A phenylalanine on one of the target's helices lies at the heart of this site, where isoleucine, methionine and leucine side chains from a 68-residue minibinder meet it. The target is a thioredoxin-like fold domain-containing protein from Flavobacteriales. Every verdict on binding, like every structure, comes from computation rather than measurement.

Target sequence: MSCFAQKNISIDFNIENKESLNTYLTEKEVNFEKDDLYSIKDFNSFAYLNNNDKLQVPEILFFNSNGYLVKNRFNDNECSQVINEIEKINSLKFNKKVTINDWLKHISPLNQDITENGSVFIIINWAKFVDKFNEQSFEWYKELKNQNSNLKVNCILLNLDIQENWNLTEQQKKALNIE

Starting binder: MEEWEELRKVKRRFAESFRELMEEFVELERKGGKGSREKIEELRKTMLLMLIMFRLAEKVFRRFRRRR

Folding the sequences together gives this model.
Amino acid sequence: MSCFAQKNISIDFNIENKESLNTYLTEKEVNFEKDDLYSIKDFNSFAYLNNNDKLQVPEILFFNSNGYLVKNRFNDNECSQVINEIEKINSLKFNKKVTINDWLKHISPLNQDITENGSVFIIINWAKFVDKFNEQSFEWYKELKNQNSNLKVNCILLNLDIQENWNLTEQQKKALNIE
Amino acid sequence: MEEWEELRKVKRRFAESFRELMEEFVELERKGGKGSREKIEELRKTMLLMLIMFRLAEKVFRRFRRRR
């Protein structure tokens, strides 16, 4: 049964849950904090985020204390620089038309209720179905967790895979070659 | 390199699967509207899910290329 293209890259979709995502992150040695792990709430939320161009991997998004998206991160070094200087986040240029609220009602924590630690949010996107492309997102997450800042941030390690609780139908599973 | 050939193959398989679903959609519409409304809605949502998943995968692949 098969996406069995052994010498070829295949895009293989699966239905994920807390255990499968924990296993994957452990195998990748991400050393994540359980309270940081979030997923997309349901299919309608996934469609909303897609229609508004909010889904990409790898991706890191910085929202300042007022909830506005920090601008102009065109390369990996610029993102790492923001991480290293996270205490200065409010002095960075921002887009007031894109706010953290554009995400918050569409995502949910996998391990517990949402807990806020201050007003700054950082969203880091990853997806098991694009396995080879997660490395930079995991590097940014590790950088964020290893810095010595007194600023409290809400770190969201956001998984973009299909979740078990979306309750895909058998037709939907078949269409995506999911068993 | 070889990744481009694989993306092209995946895009073709996606298009073929999507076409099959669209043909089923058209057939259900033609046969008999009332009893098939729920199936038509499920099929529409299935096609939307496929489009979103493939678009996301393709966007990820294209961004990776731009960085290289």

That phenylalanine, Phe46, forms a hydrophobic surface with target Phe43, Phe129 and Phe133. The binder's second helix lies along it, with polar contacts toward either end, while the first helix reaches target Ile9 and Ile11. Each trial makes replacements in the parent, the best binder so far.

The first trial, arginine in place of Lys59 and isoleucine in place of Arg67, is predicted to preserve the parent's affinity. Arg59 keeps a hydrogen bond to the backbone of target Leu55, but the bond to target Gln56 goes, as does the salt bridge from position 67 to target Asp76. Both lost contacts appear dispensable in this combination. A tie leaves the parent unchanged.

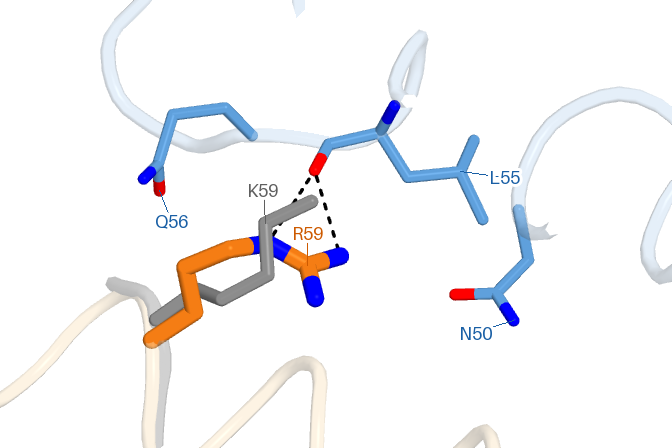
Arginine (orange) in place of Lys59 (gray), with target Asn50, Leu55 and Gln56 in blue. Only one of the repeated predictions is pictured each time, with dashes for its possible hydrogen bonds; the description keeps to bonds found in a majority of the models.

Consider glutamine in place of Leu49 and alanine in place of Arg63. Predicted affinity is lowered. Gln49 adds a hydrogen bond to target Gln172 but sets a polar amide against target Phe43, Leu168 and Leu176. Ala63 gives up a salt bridge with target Glu59 and a hydrogen bond to the backbone of target Pro58. Either change could be responsible, and neither is kept.

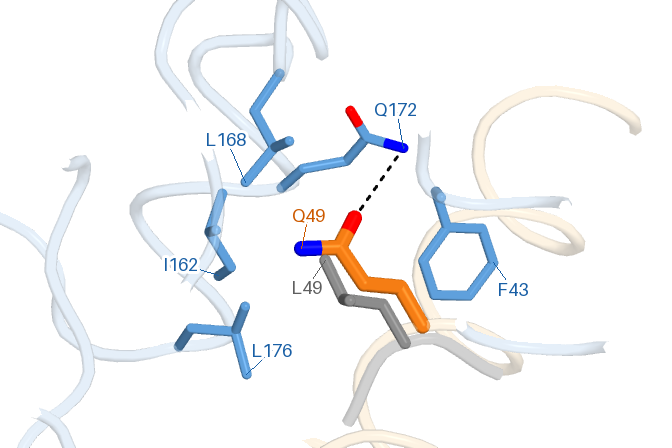
Glutamine in place of Leu49, with target Phe43, Leu168, Gln172 and Leu176.

Arginine in place of Glu6 gives predicted parity with the parent. The side chain trades packing against target Ile9 for a salt bridge with target Asp12. Ion pairs at the edge of an interface compete with water, which may explain why this one brings no net benefit.

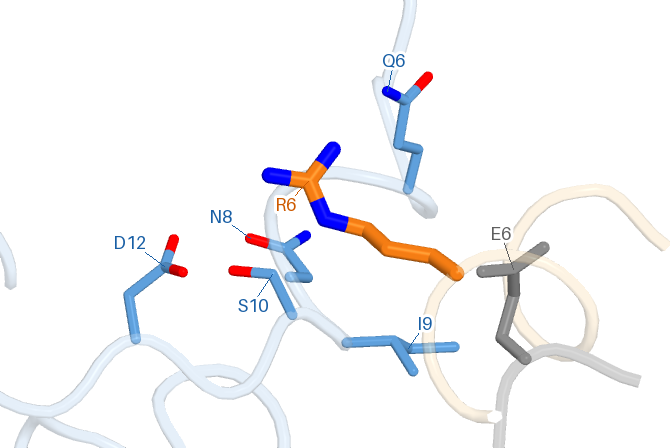
Arginine in place of Glu6, with target Ile9 and Asp12.

Lysine in place of Glu6, together with isoleucine in place of Glu24, is predicted to reduce affinity sharply. Glu6 touches target Ile9 and Glu24 grazes target Gln171, whereas neither successor holds a steady contact. Binder Val10 also leaves target Ile11. These small changes do not explain so large a drop, and since arginine is tolerated at position 6, positive charge alone is an unlikely cause.

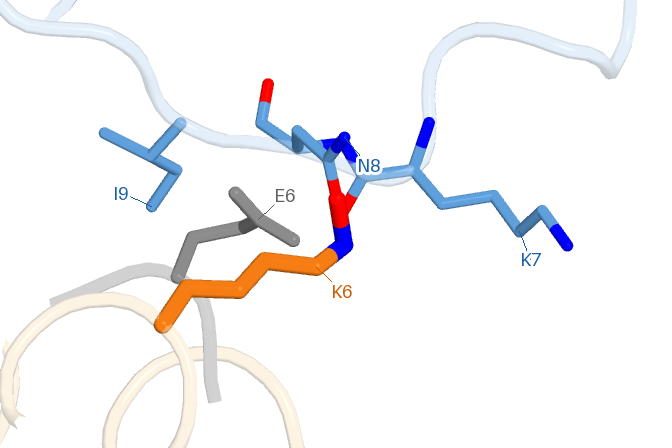
Lysine in place of Glu6, with target Lys7, Asn8 and Ile9.

Consider isoleucine in place of Glu6. Computed affinity is essentially neither raised nor lowered. The branched hydrocarbon keeps the contact with target Ile9 and extends it to Ile11, a reasonable chemical match that apparently adds little.

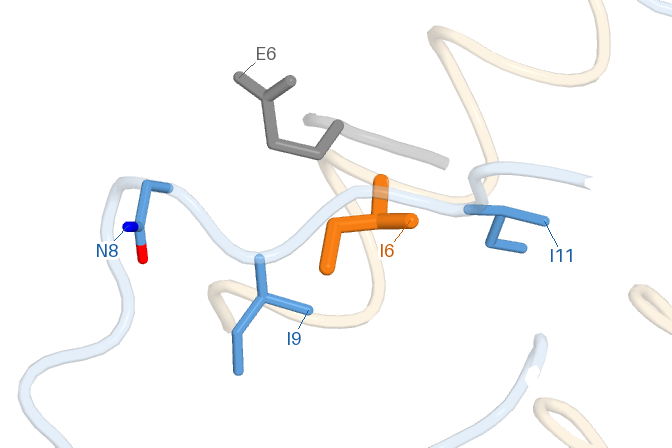
Isoleucine in place of Glu6, with target Asn8, Ile9 and Ile11.

Glutamine in place of Glu6 leads to predicted parity. The amide rests against target Ser10 instead of Ile9, and binder Val10 loses target Ile11, this time without evident cost. Position 6 thus accepts quite different side chains, and the starting design remains the parent.

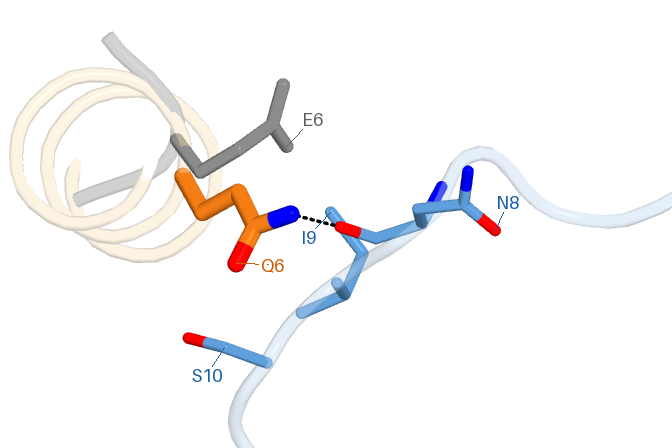
Glutamine in place of Glu6, with target Asn8, Ile9 and Ser10.

Glutamate in place of Leu21 is expected to preserve affinity. The leucine only brushes target Ala175, while the glutamate hydrogen-bonds to target Gln171. Binder Lys39 also gains a bond to that glutamine, but binder Thr46 loses its own, so the exchange of partners may simply balance out.

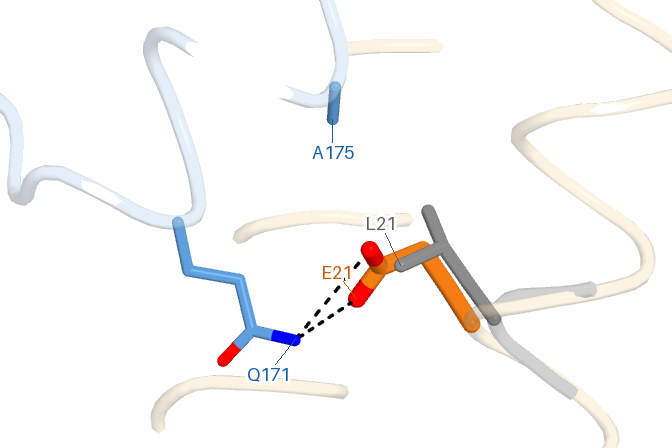
Glutamate in place of Leu21, with target Gln171 and Ala175.

Consider glutamate in place of Thr46. Predicted affinity falls far below the parent's. Glutamate still lies against target Gln171 and Gln172 and reaches Ala175, but the threonine's hydrogen bond to Gln171 disappears. Binder Glu42 and Leu49 also lose packing against these glutamines. Since the preceding trial loses the same hydrogen bond harmlessly, though with substitutes, the cost may come from fitting a longer, charged group into a close contact.

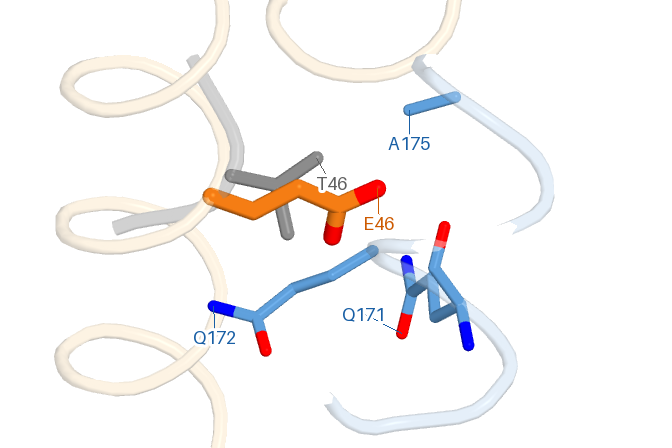
Glutamate in place of Thr46, with target Gln171, Gln172 and Ala175.

Valine in place of Ile52, with isoleucine in place of Val60, yields a predicted gain in affinity. Val52 keeps target Phe46 and Ala47, adds Phe43, and hydrogen-bonds through its backbone to target Asn50, which binder Leu56 and Lys59 now also engage. Ile60 brings one more carbon to the same target partners, Val57, Val130 and Phe133, and binder Phe54 gains target Phe13. The helix plausibly seats more closely, although neither replacement can be credited alone. Both pass into the new parent.

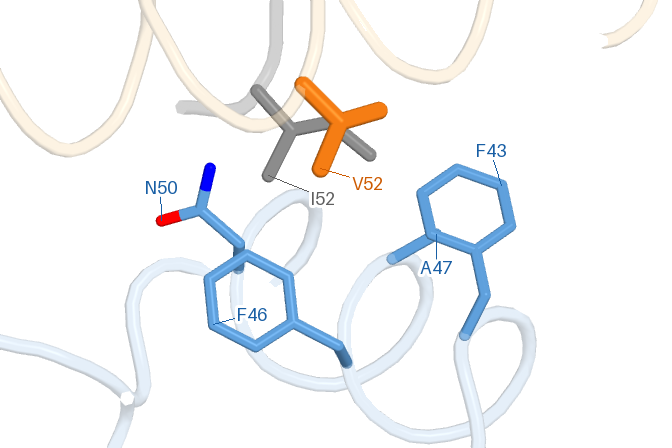
Valine in place of Ile52, with target Phe43, Phe46, Ala47 and Asn50.

Histidine in place of Ile60, compared with this parent, is predicted to reduce affinity. The ring touches the same three target residues and adds a hydrogen bond to the backbone of Val57, but binder Val52 and Leu56 lose their contacts with target Asn50. A polar ring probably suits this hydrophobic patch less well than an aliphatic side chain, and Ile60 stays.

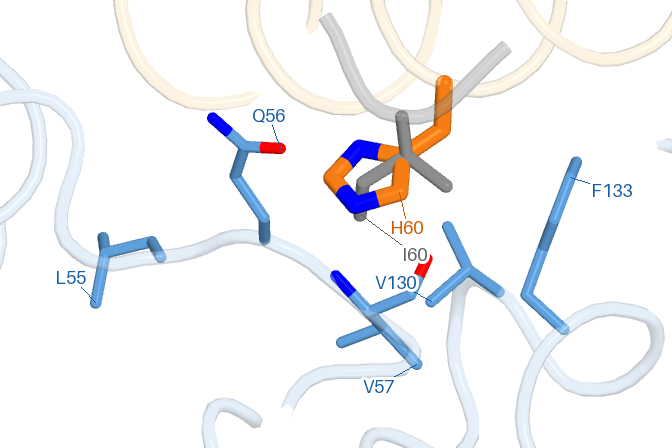
Histidine in place of Ile60, with target Val57, Val130 and Phe133.

Consider aspartate in place of Arg55. Predicted affinity is raised. The long arginine hardly meets target Asn50, whereas the short carboxylate can accept a hydrogen bond from its amide. Binder Lys59 exchanges its bond to the backbone of target Leu55 for bonds to the Asn50 backbone and to Gln56, while binder Val52 and Leu56 release Asn50. The reorganized polar network seems the better fit, and Asp55 joins the parent.

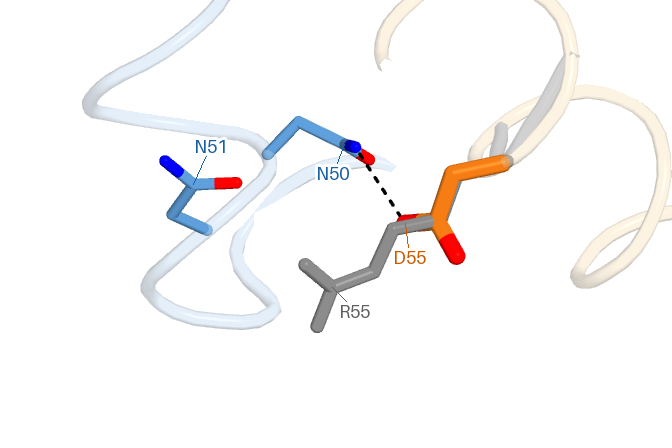
Aspartate in place of Arg55, with target Asn50 and Asn51.

Tyrosine in place of Leu48, with phenylalanine in place of Leu56, gives predicted parity. Tyr48 keeps target Phe43 and adds Ala47 and a hydrogen bond to Asn51. Phe56 keeps target Phe46, Leu55 and Phe129 and adds Gln56 and Leu160. There appears to be room for both rings but no reward for their extra contacts, so the leucines remain.

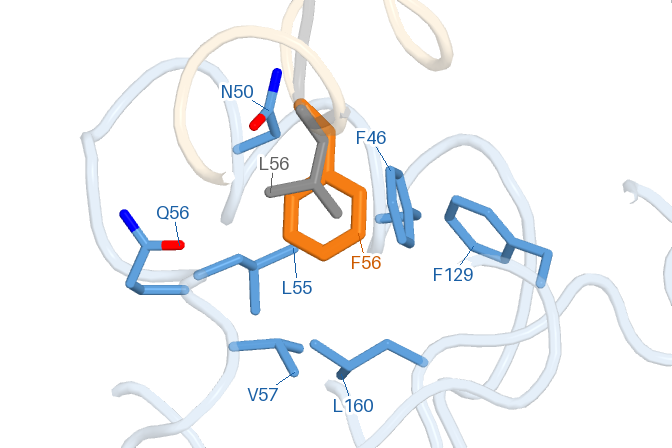
Phenylalanine in place of Leu56, with target Phe46, Leu55, Phe129 and Leu160.

Leucine in place of Phe14, with tyrosine in place of Phe61, is predicted to reduce affinity greatly. In the current parent, Phe61 touches target Ile9, Ile11, Val130 and Phe133, and binder Glu3 and Leu7 form backbone-to-backbone hydrogen bonds with target Ile9. Tyr61 loses Val130, and both backbone bonds vanish. Position 14 has no lasting target contact with either side chain. The added hydroxyl may be unwelcome among hydrophobic neighbors, or Leu14 may disturb the binder's own packing.

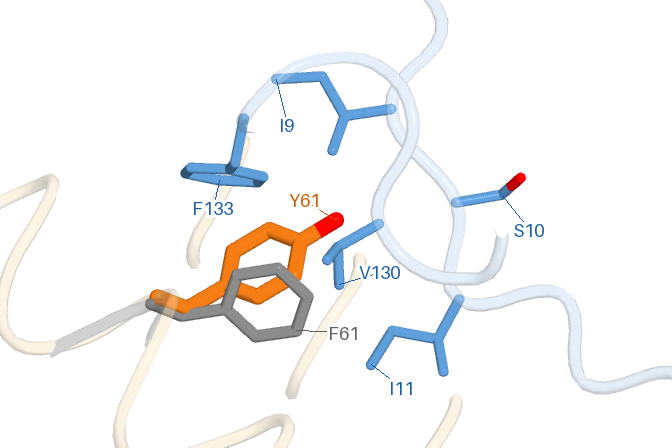
Tyrosine in place of Phe61, with target Ile9, Ile11, Val130 and Phe133.

Consider phenylalanine in place of Leu56 on its own. Modelled affinity stays about level. The ring again adds target Gln56 and Leu160 to the leucine's contacts, suggesting that leucine already supplies most of the useful hydrophobic packing here.

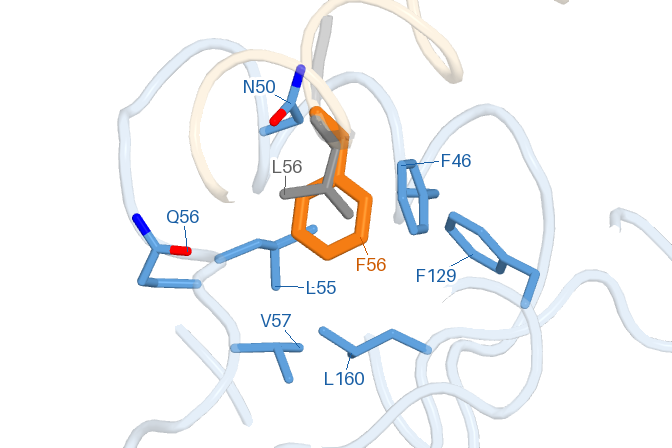
Phenylalanine in place of Leu56, with target Phe46, Gln56, Phe129 and Leu160.

Glutamine in place of Lys39, with isoleucine in place of Val52, brings a predicted loss. Position 39 gives up a glancing contact with target Gln171, and Ile52 meets the same target residues as valine. Farther away, both backbone bonds to target Ile9 disappear, and binder Phe54 leaves target Ile11. The larger side chain at 52 may shift the binder, but this trial does not isolate it.

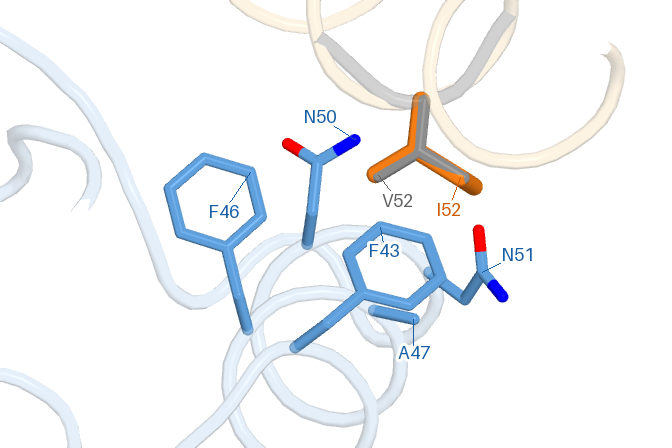
Isoleucine in place of Val52, with target Phe43, Phe46 and Ala47.

Methionine in place of Arg13 is predicted to weaken binding. Arginine just skims target Asn177, and methionine just skims target Ile9 and Ile11, so the direct contacts explain little. Binder Glu3 and Trp4, however, lose their hold on target Ile9, including one backbone bond, which suggests an indirect effect.

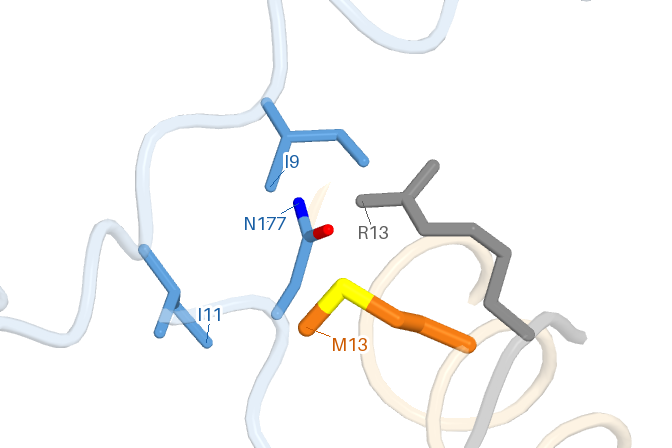
Methionine in place of Arg13, with target Ile9, Ile11 and Asn177.

Consider valine in place of both Leu49 and Phe61. Predicted affinity is about the same as the parent's. Val49 loses target Leu168 but keeps Phe43, Gln172 and Leu176, while Val61 retains only faint contact with target Ile11 and Phe133. Binder Phe54 trades target Ile11 for Leu176. The contacts do not explain why so much packing can be spared, and neither valine is carried forward.

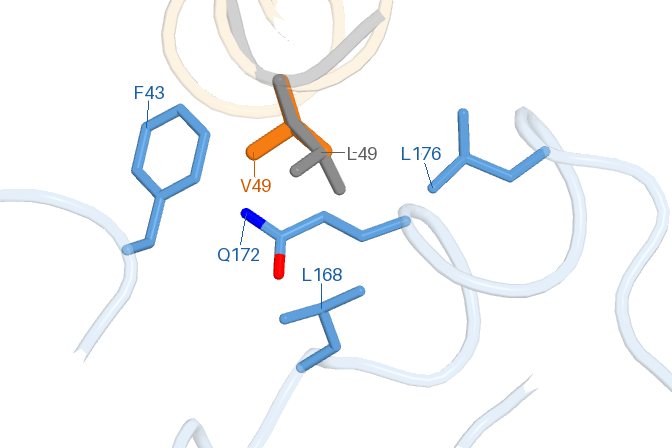
Valine in place of Leu49, with target Phe43, Leu168, Gln172 and Leu176.

The best design overall carries valine in place of Ile52, aspartate in place of Arg55 and isoleucine in place of Val60. It is predicted to bind far better than the starting design, and its interface is modelled with confidence.

Final binder: MEEWEELRKVKRRFAESFRELMEEFVELERKGGKGSREKIEELRKTMLLMLVMFDLAEKIFRRFRRRR

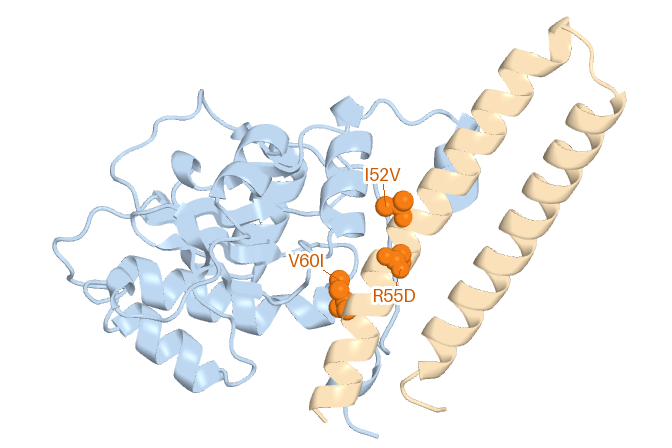
The final complex, with the target pale blue, the binder pale orange and the side chains that differ from the start as orange spheres.

The predictions favor a helix that lays a hydrophobic face across target Phe43, Phe46, Phe129 and Phe133. Binder positions 48, 49, 52, 53, 56, 60, 61 and 64 supply that face, although Met53 and Phe64 go untested. Valine at 52 paired with isoleucine at 60 is preferred. Aromatic rings at 48 and 56, or valines together at 49 and 61, are tolerated without gain. Around this core, the predictions favor aspartate at 55 for target Asn50, threonine at 46 for target Gln171, and possibly arginine at 63 for target Glu59. They also appear to favor backbone pairing of binder positions 3 and 7 with target Ile9, which erodes in several designs predicted to be weaker.

The clearest things to avoid are glutamate at 46, histidine at 60 and methionine at 13. Polar groups at 49 and 61 are suspect, though tested only alongside other replacements, and lysine at 6 combined with isoleucine at 24 is strongly disfavored. An added hydrogen bond or a larger side chain does not by itself raise predicted affinity for this target.